# Reading the interface between a minibinder and a bacterial response regulator

The surface that the starting binder covered on its target, a bacterial DNA-binding response regulator, was a patchwork of helices, strands and loops. It offered aromatic and aliphatic side chains to pack against, along with charged residues and exposed backbone groups.

Target sequence: MITILIVDDQEIVRQGLGIILRAQSDFQVVALAEDGERALELAREHQPDVVLMDIKMPRLNGIQATQKILQASKATQVIILTTFDTDELIFAGIRAGAKGYLLKDAPSQVLTDAIRRVHAGESILNPTVARKMLEEFKRVSQSPITTGRTPSPLLEKLTEREVEILQSMMNGLANKEIGVKLNLAEGTVKNHVSTILAKLHANDRTQAVVNALRQGIVEL

Starting minibinder, 65 residues: SHYIRVNISLPQFRRLMRLLVGEDMDVDLVDAAREKVEQRLYRSEEDFFVFLFELAAEINRAKLQ

Predicted complex (target, then binder):
């Protein structure tokens, strides 16, 4: 039985979540709270396994409540429910120790699955929230205060052609041999090898092969 | 077999982690976390941020002890 505290300043939201969660045979809704101070009182009293915390309540009450609840109960986990317009509050909730982030209008199955997974010790991050974090990171990393350096790409993907070339490198083929095998000019292969080395953080071909094997990109 | 590799400078990584951990972050723990992030490949940007969130959550929960 997973014990749950629901915290939201909107009564219709609290009641609606209560209906959804009480339909689950493994869930027990132990209390509903309308603000952060009440949430803290109820969390101390009931020691819930999971708290669903509305982050956007008046005066940032949800963040403060999250911090205090997690300080008072080591076994309690917090899932923050958020909307699209609370970028700064998202990071504050993470800093407070929340283990999950969901959109307030997430489908019921997404919510109930997230509660089970967070109770099992997983961290849950909604894809929309993850994209907002990435956008904010890109904005901050390109700040004028970064000294004149060309920003590196945040995420790099190996293309299918790059994987083919990497596999050939592992088989011991030189660039010219790779070009013959894949019907590419030797100069083109050399450029791909240089790109592959950079993407794998490798100083030479041997290190690239080792890094690729360690990461499961290729097989012997 | 579509994978993403993260190439992030130490200053960029520290700036990102400051958002997730706060101004009182332990720089040595953050620098060690960067190594873990760069050694791993990801199936998507979401997978990368889930891993990053897990690392930050561990750091933030440790502060509460």
């Amino acid at each position: 039985m997973i014990t749950i505290l629901i915290v939201d300043d909107q009564e219709i939201v609290r009641q609606g979540l209560g209906i959804i969660l009480r339909a689950q045979s493994d869930f027990q809704v132990v209390a509903l709270a309308e603000d952060g101070e009440r949430a803290l009182e109820l969390a101390r009293e009931h020691q819930p396994d999971v708290v669903l915390m509305d982050i956007k309540m008046p005066r940032l009450n949800g963040i403060q409540a999250t911090q205090k609840i997690l300080q008072a109960s080591k076994a309690t986990q917090v899932i923050i429910l958020t909307t699209f317009d609370t970028d700064e509050l998202i990071f504050a909730g993470i800093r407070a120790g929340a283990k999950g982030y969901l959109l307030k209008d997430a489908p019921s199955q997404v919510l109930t699955d997230a509660i089970r997974r967070v109770h099992a010790g997983e961290s849950i991050l909604n894809p929309t929230v993850a994209r907002k974090m990435l956008e904010e990171f890109k904005r901050v990393s390109q700040s004028p205060i970064t000294t004149g350096r060309t920003p590196s790409p945040l995420l790099e993907k190996l293309t299918e052609r790059e994987v083919e070339i990497l596999q050939s490198m592992m088989n011991g083929l030189a660039n010219k041999e790779i070009g013959v095998k894949l019907n590419l000019a030797e100069g083109t292969v050399k450029n791909h090898v240089s790109t592959i080395l950079a993407k794998l953080h490798a100083n030479d071909r041997t290190q690239a092969v080792v890094n690729a094997l360690r990461q499961g990109i290729v097989e012997l | 077999s579509h994978y993403i590799r993260v190439n992030i400078s130490l200053p960029q990584f520290r700036r990102l982690m400051r958002l997730l951990v706060g101004e009182d972050m332990d720089v040595d723990l953050v620098d060690a976390a960067r190594e873990k992030v760069e050694q791993r490949l990801y199936r998507s940007e979401e997978d990368f941020f889930v891993f990053l969130f897990e690392l930050a959550a561990e750091i933030n929960r440790a502060k509460l002890q």

All structures here were modeled, and every effect on binding is an estimate that has not been tested by experiment. Each candidate was made from the best design so far, called the parent, and its replacements were carried forward only if it improved on that parent.

## The rim around target F91 and R95

The first candidate carried L19R, in binder helix 1, where leucine had rested on target F91 and hydrogen-bonded through its backbone to R95. Predicted binding was about the same, so the parent stayed. Arginine kept both contacts and formed a salt bridge with target E136, but its closeness to the positive R95 may have offset that benefit.

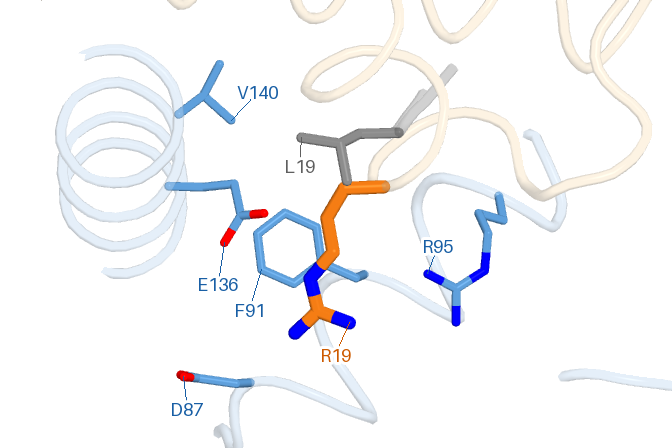
L19R near target F91, R95 and E136, with the old side chain in gray, the new one in orange and target residues in blue. Throughout, dashed lines are the polar contacts of just the one model drawn; the text follows the consensus of the predictions, so the two can differ.

The next candidate combined L19R with I8R and V27Y. Binder I8, in the N-terminal loop, had packed against target F137, while V27 in helix 2 had no steady contact. This combination was predicted to bind more tightly and became the parent. In a shifted pose, R19 formed salt bridges with target E88 and E136, R8 hydrogen-bonded to the backbone of target P144, and Y27 found no lasting partner. Since L19R alone had been neutral, the gain probably needed at least one of its companions.

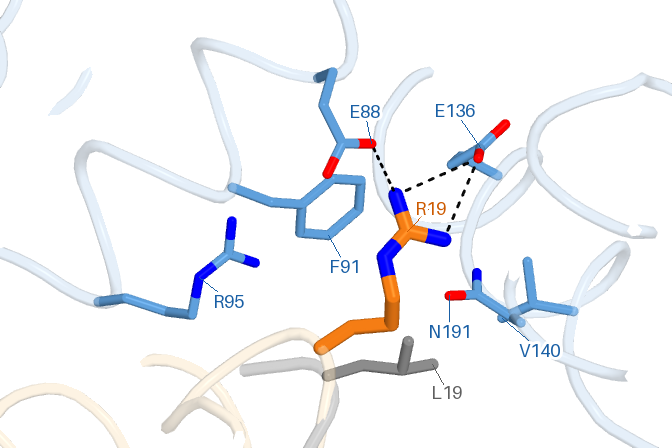
L19R among target E88, F91, R95 and E136.

N60W replaced a helix 3 asparagine that hydrogen-bonded to the backbone of target I94 and lay against R95. The candidate was predicted to bind far more weakly and was dropped. It could not be placed on the target with confidence, so its contacts are unknown. Plausibly, the large ring could neither fit the site nor reproduce the small amide's hydrogen bond.

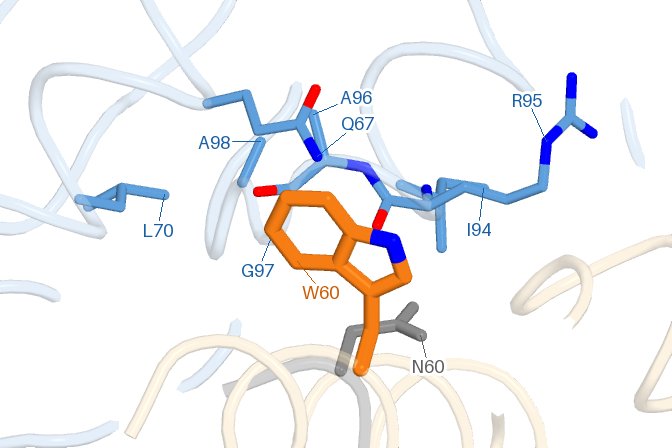
N60W beside target I94, R95, A96 and G97.

## Along the target helix from A130 to S141

F49A removed a ring from binder helix 3 that had touched target L125, M133 and F137. Tighter binding was predicted, and the replacement was kept. Alanine sat against target A130 and L134, and the binder shifted so that its V6 and R8 reached target F137. The ring may have held the binder in a less favorable position, a reminder that a bulky contact is not always a helpful one.

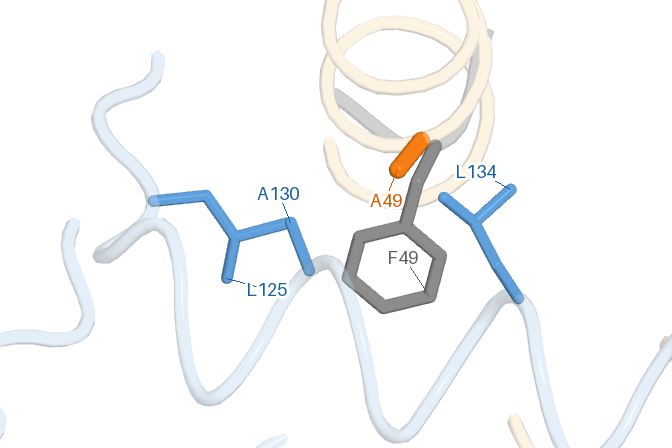
F49A with target L125, A130 and L134.

R8I and Q12E came together. Binder R8 had by then touched target F137, S141 and L154, with hydrogen bonds to S141 and the backbone of S152 and P153. Q12, in helix 1, had bonded to the backbone of target S141. The pair was predicted to bind more tightly and was carried forward. As the pose moved again, I8 lay on target F137, while E12 touched target S141 and bonded to the Q142 backbone. An aliphatic chain suits an aromatic neighbor, though neither replacement was tested alone.

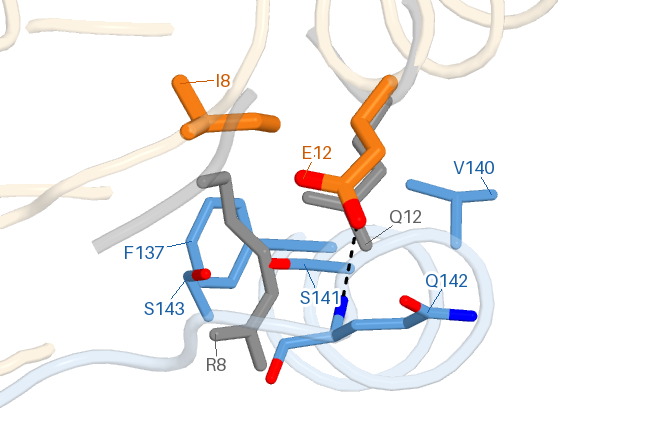
R8I and Q12E near target F137, S141 and Q142.

## Binder helix 3 and the patch around target L125

F53Q changed a helix 3 ring nestled among target I94, K99, G100, Y101, S123, L125 and M133. Predicted binding was much weaker, and the parent was retained. Glutamine hydrogen-bonded to the backbone of target A98 but packed only against L125 and M133. A polar bond apparently could not compensate for leaving this largely nonpolar pocket underfilled.

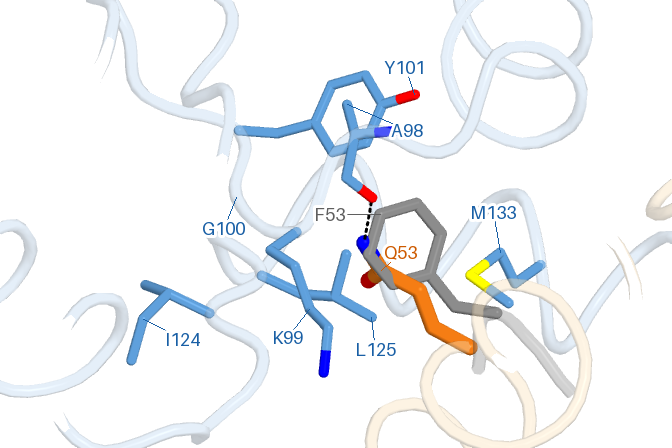
F53Q among target A98, Y101, L125 and M133.

Another candidate tried F53I in that pocket, with the loop replacements I4Y and R40S. Binder I4 had touched target I145, and R40 had no regular partner. It too was predicted to bind far more weakly and was discarded. In an altered pose, Y4 met target L155 and K157, S40 grazed target Q215, and I53 reached only target I94, L125 and M133. The pocket may need the ring's size and flatness as well as its hydrophobicity, although the other replacements could have contributed.

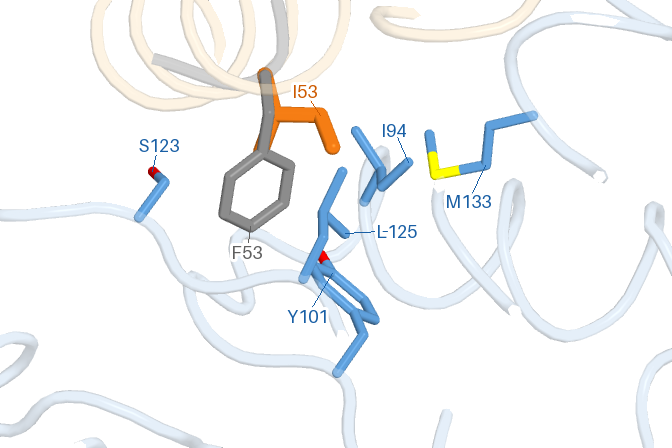
F53I among target I94, Y101, L125 and M133.

One position along helix 3, E54Y replaced a glutamate resting on target S123. Predicted binding was essentially unchanged, and E54 stayed. Tyrosine only brushed target K99 and S123. Binder E58 gained a salt bridge to target K99 while binder L64 lost target L70, changes that may have balanced out.

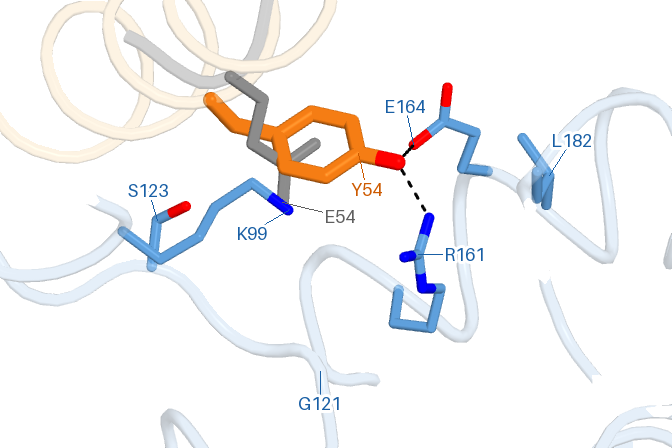
E54Y beside target K99 and S123.

## The binder's loops and helix flanks

N7H, I8M, E12R and A49T were made together. N7 had skimmed the target around S143, I8 had touched target F137, E12 target S141 and Q142, and A49 target A130 and L134. The candidate was expected to bind much more weakly and was set aside. The binder moved, leaving H7 and M8 without stable contacts, while R12 still touched target S141 and T49 met target A130 and M133. Lost packing at position 8 is one possible cause among several.

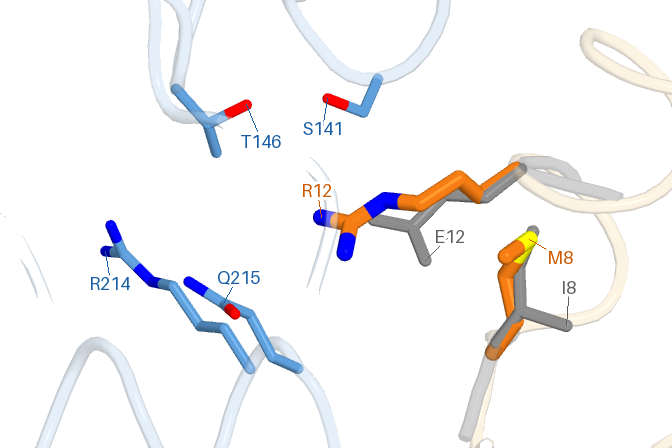
E12R and I8M with target S141, T146, R214 and Q215.

R43Y altered a binder loop residue that had no steady contact with the target. The prediction hardly moved, so the parent remained. Tyrosine found no partner either, which probably explains the indifference.

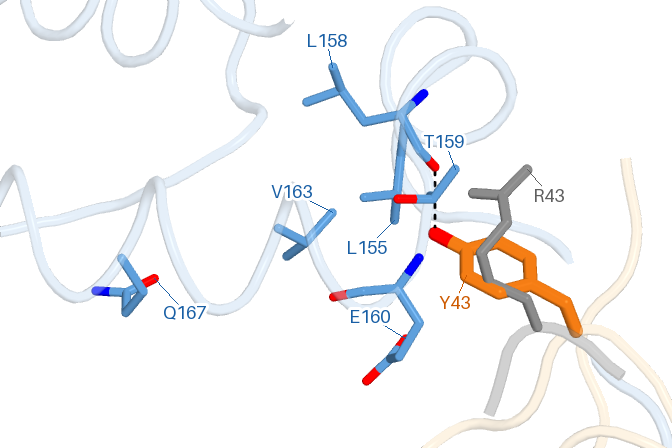
R43Y with target L155, L158, E160 and V163.

The next candidate joined L20D in helix 1 to L52I, A57L and L64Y in helix 3. L20 had packed against target F91, I94 and M133, L52 against target M133, and A57 against target G97, while L64 met target Q67, L70 and Q71. Far weaker binding was predicted, and none was kept. The pose shifted and the helix 3 residues still found partners, but D20 retained only target F91. Placing a carboxylate in a hydrophobic patch was a likely cost, though it was not isolated.

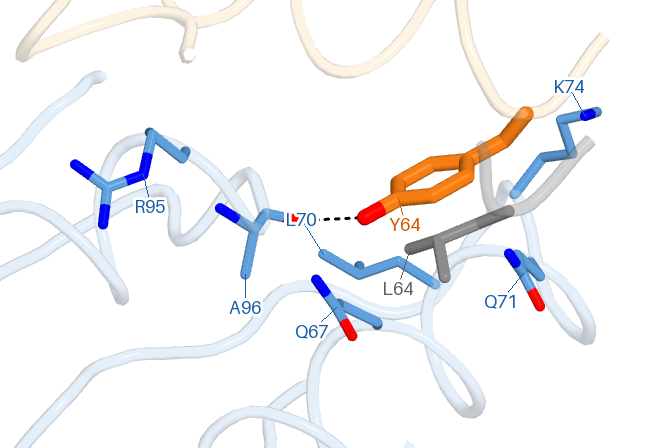
L64Y near target L70, Q71 and A96.

R5S was paired with V50W. Binder R5, in the N-terminal loop, had shared a backbone hydrogen bond with target T146, and V50 in helix 3 had leaned on target L125. This pair was predicted to bind more weakly and was not adopted. Serine preserved the backbone bond, but tryptophan only skirted target S123 and L125, and binder F53 lost touch with target G100. The larger side chain may have disturbed the seating of helix 3.

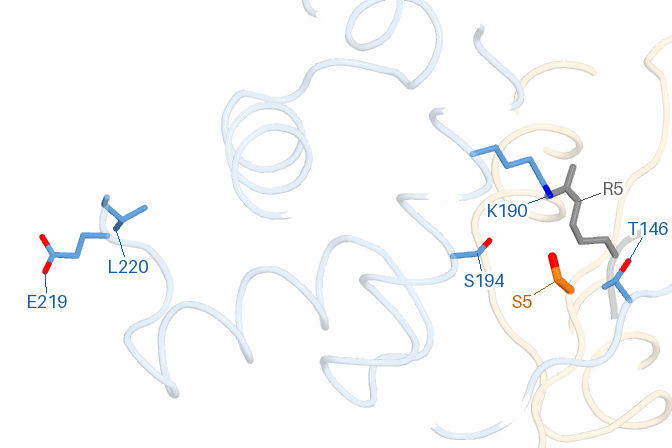
R5S with target T146, K190 and S194.

Y42H and R43F changed neighboring loop residues, neither in regular contact with the target. The candidate was predicted to bind far more weakly, leaving the parent in place. H42 grazed target G216 and F43 had no steady partner, while the pose shifted, parting binder V6 from target F137 and binder E12 from target S141. The local contacts do not explain so large a loss.

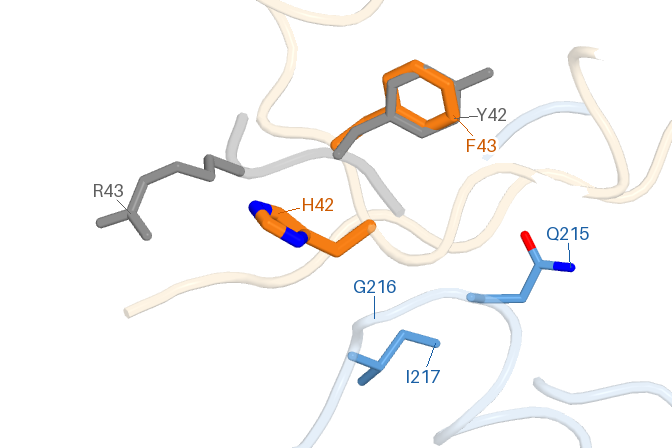
Y42H and R43F with target Q215, G216 and I217.

## Where binder helices 1 and 3 meet the target

Y3T and V6I in the N-terminal loop accompanied R19S and L20F in helix 1. Y3 had contacted target G148 and I217, and V6 target F137. R19 had formed salt bridges with target E88 and E136 while lying near the positive R95 and R139, and L20 had covered target F91, I94 and M133. Predicted to bind more tightly, this candidate became the parent.

T3 had no lasting contact, and I6 stayed on target F137. S19 hydrogen-bonded to target E136, and F20 added that same residue to leucine's former partners. Fuller packing and relief from charge repulsion may have outweighed the lost salt bridges, but no single replacement can take the credit.

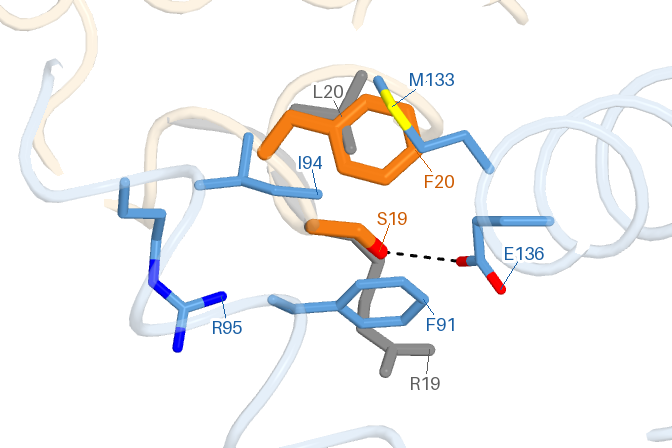
R19S and L20F among target F91, I94, R95, M133 and E136.

F53P, E54Y and N60E all fell in helix 3. F53 had filled the pocket by target L125, E54 had touched target S123, and N60 had bonded to the backbone of target R95. The prediction was for much weaker binding, and the parent stood. No reliable pose emerged. Proline removes the ring and tends to disrupt helices, and glutamate cannot donate asparagine's hydrogen bond, so both seem likelier causes than the previously neutral E54Y.

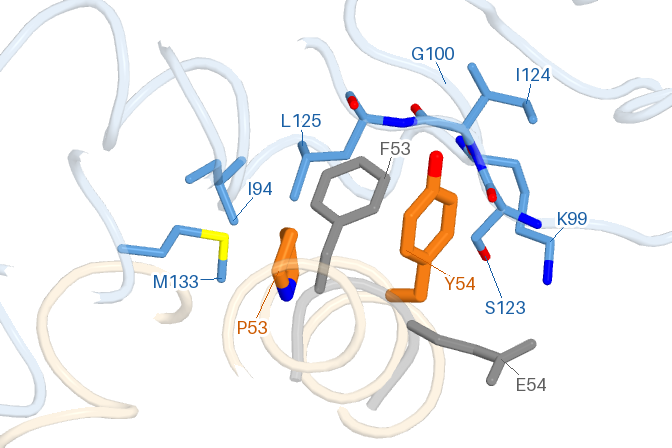
F53P and E54Y with target I94, K99, S123 and L125.

I8K was combined with E46S and E54N in helix 3. I8 had rested on target F137, E46 had lightly touched the target around P127, and E54 had met target S123. This candidate was predicted to bind far more weakly and was dropped. N54 hydrogen-bonded to target K99 and S123, but K8 and S46 made only glancing contacts, and in the shifted pose neither binder position 6 nor 8 packed against target F137. That lost packing may have mattered more than charge itself, since arginine at position 8 had belonged to an earlier improvement.

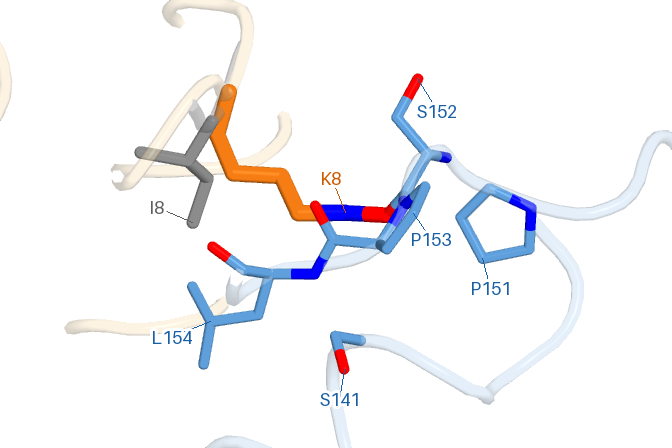
I8K with target S141, S152, P153 and L154.

F20M and A56K changed the helix 1 ring lying on target F91, I94, M133 and E136, and a helix 3 alanine just within reach of target I94. Much weaker binding was expected, so neither was retained. The model gave no trustworthy placement. Lysine may have forced bulk and charge against a nonpolar surface, although losing the ring could also have mattered.

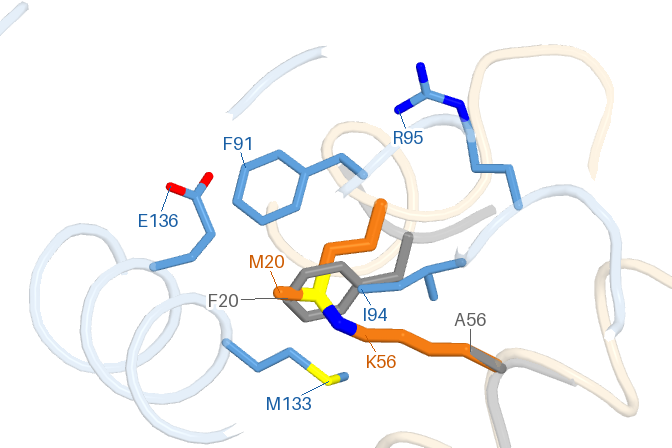
F20M and A56K near target F91, I94 and M133.

E12W and N60E replaced the helix 1 glutamate touching target S141 and the helix 3 asparagine bonded to target R95. The pair was predicted to bind far more weakly, and the parent was kept. Its position on the target was again uncertain. Every candidate that replaced N60 shared this result, which suggests a need for the asparagine without excluding an effect of W12.

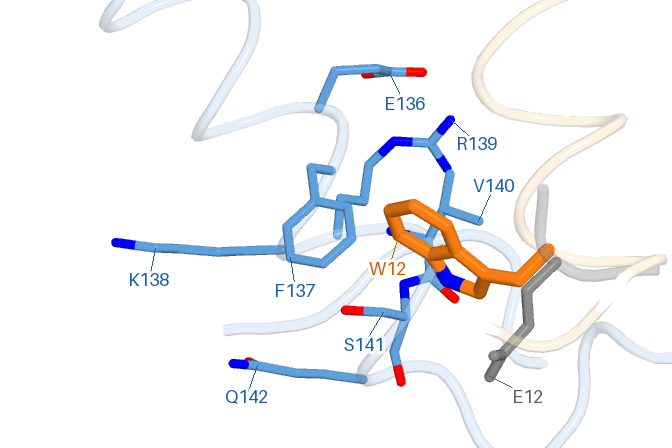
E12W with target F137, V140 and S141.

## The interface as a whole

The best design was the candidate that introduced Y3T, V6I, R19S and L20F, and it also inherited Q12E, V27Y and F49A. It had a confidently modeled interface and was predicted to bind far more tightly than the start.

Final sequence: SHTIRINISLPEFRRLMRSFVGEDMDYDLVDAAREKVEQRLYRSEEDFAVFLFELAAEINRAKLQ

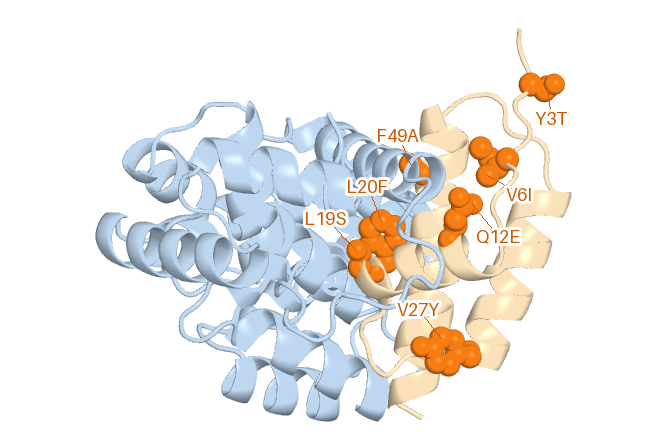
The final complex, with the target in pale blue, the binder in pale orange and side chains that differ from the start as orange spheres.

For this target, the predictions favored a hydrophobic center, with binder F53 in the pocket lined by target I94, Y101, L125 and M133, and a large nonpolar residue at binder position 20 against target F91. Binder I6, I8, L16 and F48 extended that surface around target F137. Alanine was preferred to phenylalanine at binder position 49. At the rim, the favored design used binder N60 to hydrogen-bond to the target backbone and, on less direct evidence, S19 to reach target E136.

The clearest changes to avoid were giving up the ring at binder position 53 or the asparagine at 60. Combined replacements also argued, less certainly, against charge at 20 or 56, bulk at 50, and changes that drew the N-terminal loop off target F137. An added salt bridge or hydrogen bond was no guarantee of tighter predicted binding, especially when nonpolar packing was lost along the way.